Mutational analysis of a nanobody designed against RelE

The target was the addiction module toxin RelE from Fusobacterium, or possibly one domain of it. The binding site spanned several strands, a short stretch of helix and neighboring loops. The binder was a 112-residue nanobody, numbered sequentially rather than by an antibody scheme.

Target sequence: MQEKTKIEIQYSTQVDKFFSKHPEIKKMFIENLKSLYASKEENRKKIDIKILKGISPKQYRMRIGDCRVIFNITRKKTKVYSIFVKKAGFRGDVYK

Starting nanobody: EVQLVESGGGLVQAGGSLRLSCVASGIDASDLNMAWYRQPPGNERDWVATIVLGLIFYADSVKGRFTVSRDNAKNTLYLQMNSLEPEDTATYYCWDEDDKIWGQGTLVTVSS

Nothing was measured: the structures were computed, and every judgment of binding was drawn from them. Each trial introduced mutations into the parent, the best design up to that point, and was compared with it. Residues belong to the nanobody unless marked as the target's.

Trial 1. D31W + G54Y + F57D altered CDR1 and CDR2. D31 had hydrogen-bonded to target R75, K79 and Y81, G54 had grazed target residues 41–44, and F57 had rested against target I49, K50, I51 and Y60. The modelled interaction became much weaker, with no reliable pose. Placing a charge on that largely hydrophobic patch may have been costly, although no mutation was isolated.

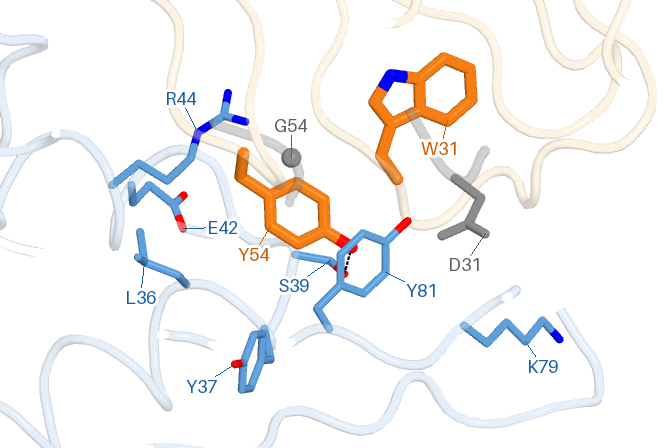
D31W + G54Y near target L36, R44, K79 and Y81, with old side chains gray, new ones orange and target residues blue. In every panel, a dashed line is a polar contact in that particular model; the text follows the consensus of the predictions, so the two can differ.

Trial 2. L55V shortened a CDR2 side chain that lay against target L36 and R44. The predicted effect was negative, and the complex could not be placed with confidence. Valine, shorter and branched close to the backbone, perhaps could not reach the same surface.

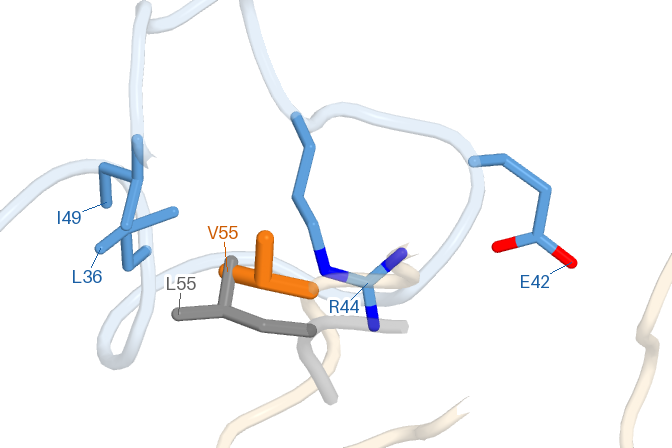
L55V with target L36, E42, R44 and I49.

Trial 3. I51K + G54Y + D98I replaced I51, which had no persistent contact, the marginally engaged G54, and CDR3 residue D98, which touched target T74 and R75 and hydrogen-bonded to the latter's backbone. The calculation disfavored the variant. Y54 reached target Y37 and R44, and K51 remained uninvolved. I98 could not make the hydrogen bond, and D96 lost its salt bridge to target R75, losses that plausibly outweighed the new packing.

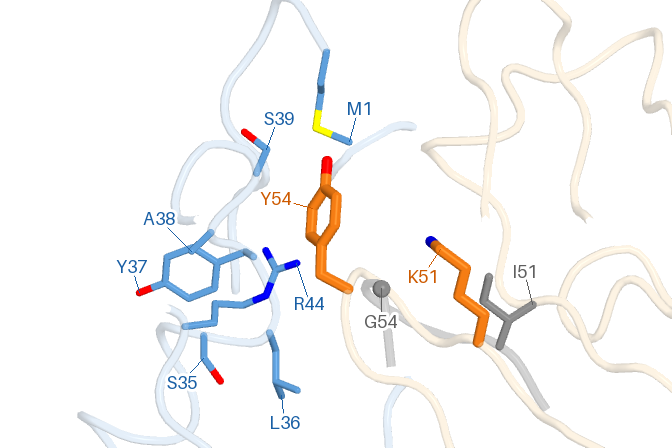
G54Y + I51K near target L36, Y37, S39 and R44.

Trial 4. I27Q + D31L + L32W lay wholly within CDR1, where I27 touched target R75, D31 supplied hydrogen bonds and L32 brushed target Y81. The design came out behind in the prediction. Without a dependable pose, the lost polar contacts could not be separated from possible crowding by tryptophan.

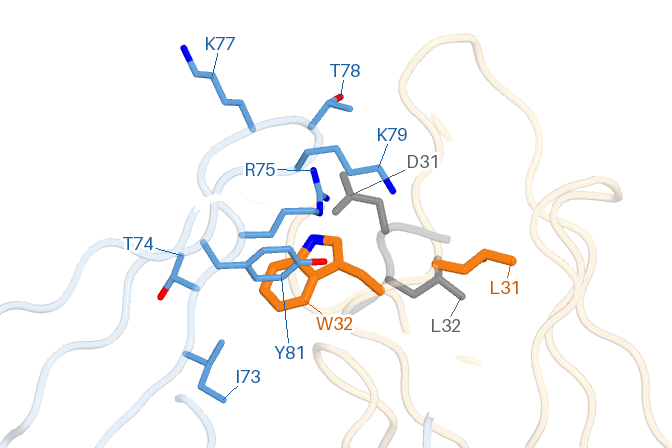
D31L + L32W laid onto the parent's pose, beside target R75, K79 and Y81.

Trial 5. D31I alone removed the carboxylate from among target R75, T78, K79 and Y81. The predicted interaction was essentially unchanged, and the parent was kept. The pose shifted, leaving I31 without steady contact and breaking links from I27, S30 and D96. L32 and D98 now engaged target Y81, which may have compensated.

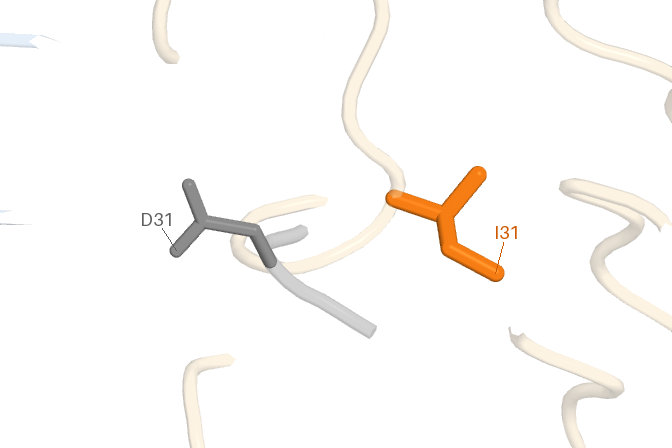
D31I with the parent laid onto the new pose, no target residue being close enough to draw.

Trial 6. G54R added a long, basic side chain where glycine had only skirted target residues 41–44. The modelled interaction grew stronger, and the variant became the parent. R54 lay against target L36, Y37 and S39, while D31 gained a salt bridge to target K79. Arginine probably covered surface at the helix end that glycine had left bare.

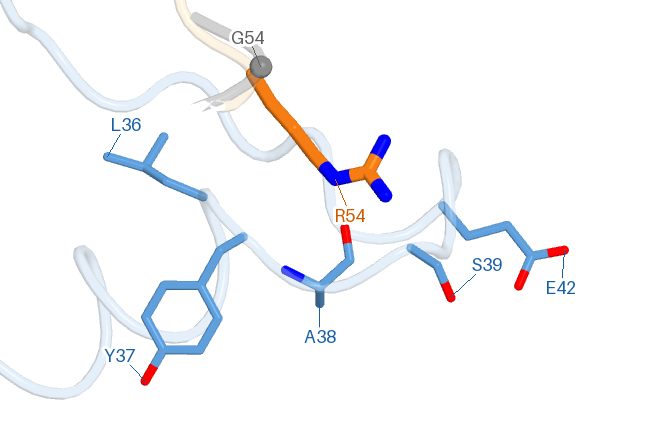
G54R with target L36, Y37, A38, S39 and E42.

Trial 7. A29V enlarged a CDR1 residue that had no lasting contact with the target. The variant fell behind its parent in the prediction. V29 made no steady contact either, so the contacts did not explain the result.

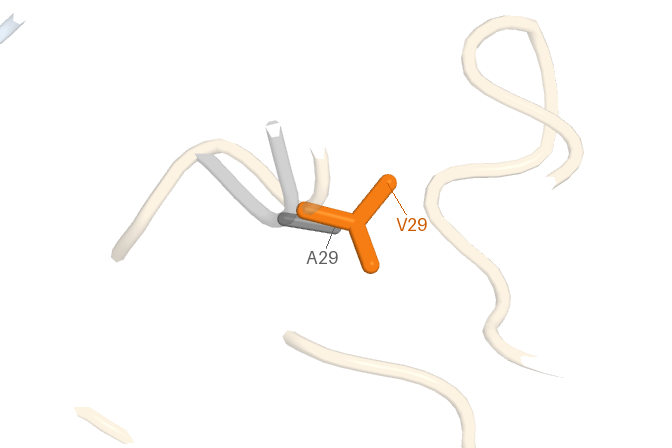
A29V, with no target residue near enough to be shown.

Trial 8. D31E + L53P + F57V changed the salt-bridge partner of target K79, a leucine touching target I7 and Y81, and the phenylalanine over target I49, K50, I51 and Y60. The predicted effect was strongly negative, and no credible pose emerged. Proline may have distorted CDR2, and valine offered less surface for packing, but neither was tested alone.

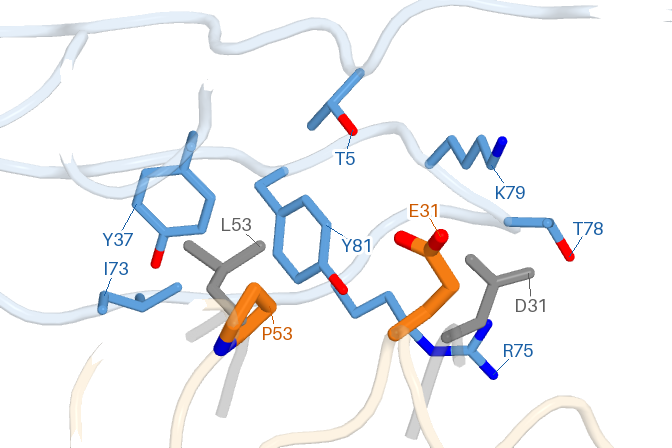
D31E + L53P near target I73, R75, K79 and Y81.

Trial 9. D98E lengthened by one methylene the acid that sat against target T74 and hydrogen-bonded to the backbone of target R75. It was heavily disfavored by the calculation. E98 still touched target R75 but lost both those interactions, despite gains for D31 and R54. Since the charge was conserved, the shorter aspartate apparently fitted better.

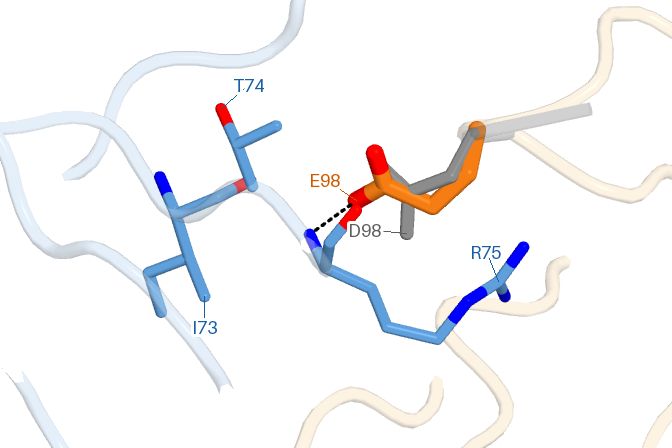
D98E beside target I73, T74 and R75.

Trial 10. L53W + L55W + F57L reshaped CDR2, where L53 met target I7 and Y81, L55 met target L36 and I49, and F57 covered the target's 49–51 strand and Y60. The modelled interaction weakened sharply. Both tryptophans touched more residues, yet L57 missed target K50, V52 left target Y60, and the salt bridge from D31 disappeared. The larger rings may have displaced their neighbors.

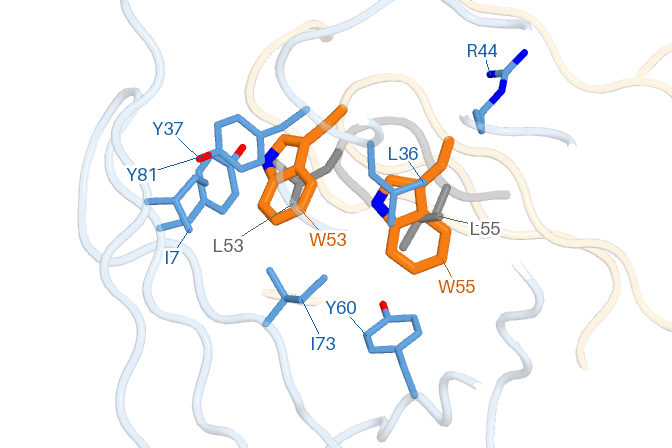
L53W + L55W among target I7, L36, Y37, Y60, I73 and Y81.

Trial 11. D31N neutralized the residue that paired with target K79 and also contacted target R75, T78 and Y81. This design came out far behind in the prediction. N31 held only target Y81, while I27, S30 and D98 each lost contacts. The charge probably helped to anchor this pose, although the shifted pose of D31I had managed without it.

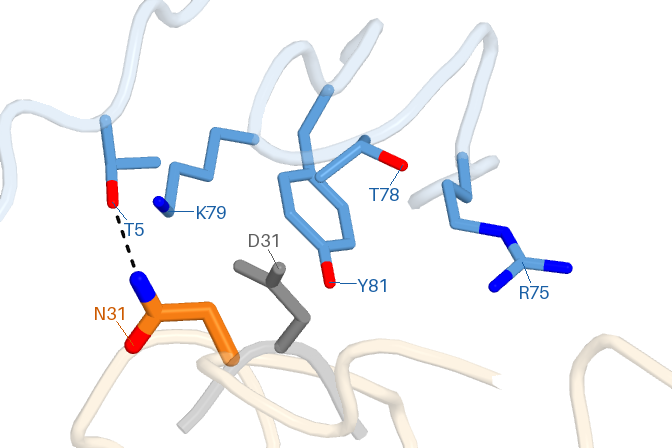
D31N with target R75, T78, K79 and Y81.

Trial 12. I27L + S30N + D98E made conservative exchanges at I27, which touched target R75, S30, which hydrogen-bonded to target K79, and D98, which engaged target T74 and R75. The calculation strongly disfavored them. L27 and N30 scarcely reached the target, and R54 approached target R44, with possible repulsion. E98 kept the aspartate's contacts this time, so a lost hydrogen bond could not be a general explanation for glutamate's poor showing.

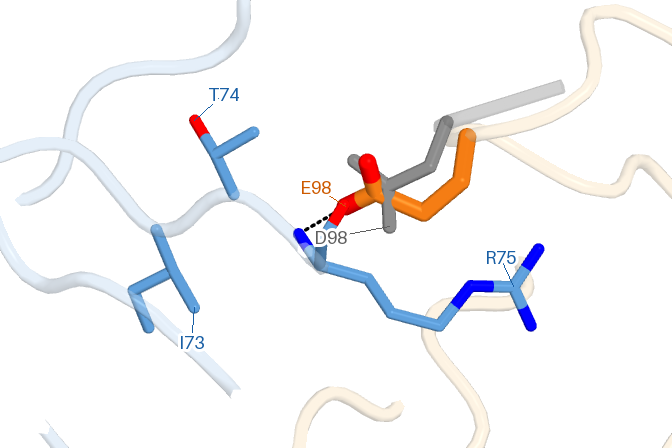
D98E in this variant, next to target I73, T74 and R75.

Trial 13. N33W + R54L + D98Y replaced N33, in slight contact with target Y60, I73 and Y81, R54 at target L36, Y37 and S39, and D98 at target T74 and R75. The predicted effect was markedly negative. W33 met target I73, and L54 hydrogen-bonded through its backbone to target L36 and R44. However, Y98 lacked the aspartate's hydrogen bond and framework Y37 released target K58, losses that may have contributed.

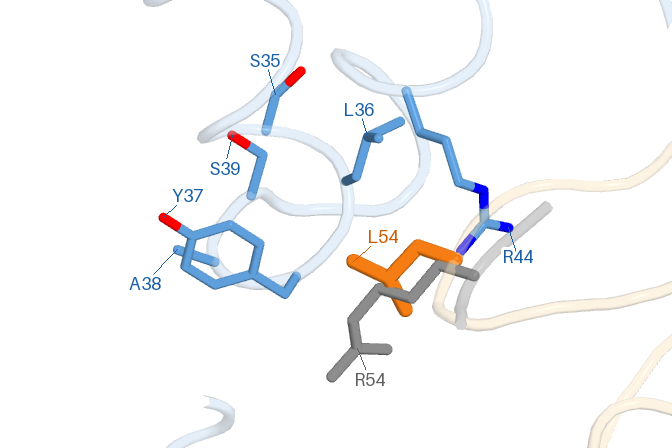
R54L near target L36, Y37, S39 and R44.

Trial 14. S30G removed the CDR1 side chain at a position hydrogen-bonded to target K79. The calculation showed no appreciable difference, and the parent was retained. G30 merely grazed target Y81, suggesting that the lost bond had contributed little.

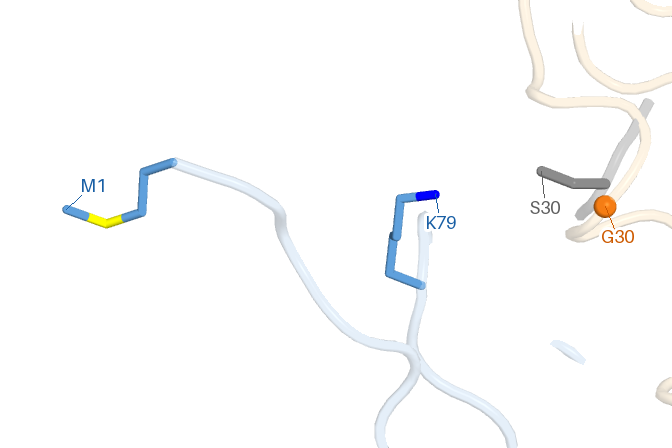
S30G with target M1 and K79.

Trial 15. I27D + V52F + F57Y affected the contacts of I27 with target R75, V52 with target Y60 and I73, and F57 with the target's 49–51 strand and Y60. The modelled interaction was far weaker and the pose uncertain. Extra bulk in CDR2 was a possible cause, though I27D could also have been responsible.

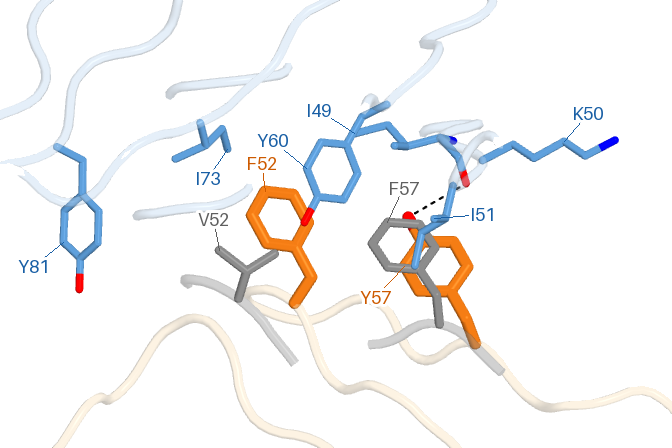
V52F + F57Y near target I49, I51, Y60, I73 and Y81.

Trial 16. A29V + L32I + F57L changed the noncontacting A29, L32 at the edge of target Y81, and F57 over target I49, K50, I51 and Y60. The design came out ahead in the prediction and became the parent. L57 kept those partners, V29 remained uninvolved, and I32 brushed target R75 and Y81. D31 switched its salt bridge from target K79 to R75, and S30 lost its hydrogen bond. CDR1 may have settled more favorably, but no single mutation could be credited, particularly as A29V alone had been disfavored.

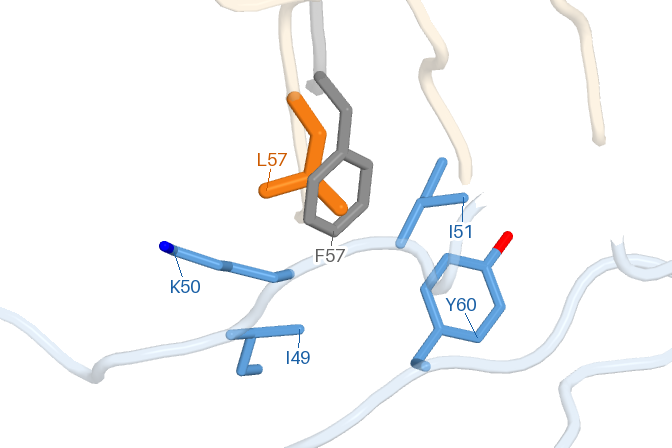
F57L against target I49, K50, I51 and Y60.

Trial 17. D31H + V52T + L57F replaced the acid paired with target R75, the valine against target I73 and Y81, and the leucine on the target's 49–51 strand. The predicted effect was severely negative, and no trustworthy pose was obtained. Because phenylalanine had been accommodated earlier, the lost charge or the polar threonine seemed likelier causes.

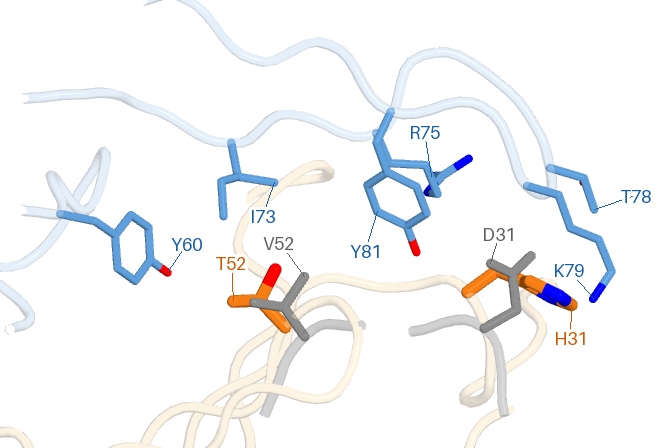
D31H + V52T near target Y60, I73, R75, K79 and Y81.

The best design was that of trial 16, carrying A29V + L32I + G54R + F57L. It came out far ahead of the starting nanobody in the prediction, with a moderately confident interface.

Final nanobody: EVQLVESGGGLVQAGGSLRLSCVASGIDVSDINMAWYRQPPGNERDWVATIVLRLILYADSVKGRFTVSRDNAKNTLYLQMNSLEPEDTATYYCWDEDDKIWGQGTLVTVSS

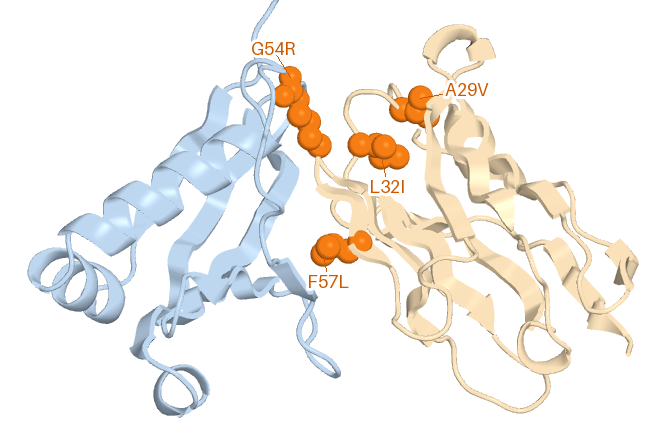
The final complex, with the target pale blue, the nanobody pale orange and the side chains changed from the start as orange spheres.

Overall, the predictions favored a hydrophobic CDR2 flanked by polar anchors. Moderately sized nonpolar side chains carried the packing: V52 against target I73 and Y81, L53 against target I7, L36 and Y81, L55 against target L36, I49 and Y60, and leucine or phenylalanine at 57 over the target's 49–51 strand. Arginine at 54, the only mutation favored on its own, finally lay against target L36 and hydrogen-bonded to the backbone of target A38 and S39. Around target R75, the calculations preferred short acids, with D31 forming a salt bridge and D98 binding the backbone, while I27 added packing. Serine at 30 appeared dispensable.

The predictions argued against shortening L55, lengthening D98 or replacing D31 with asparagine; isoleucine at 31 broke even, but in a shifted pose. Variants with larger aromatics at 52, 53 or 55, proline at 53 or an acid at 57 were also disfavored, although each carried other mutations, making these weaker grounds for avoidance.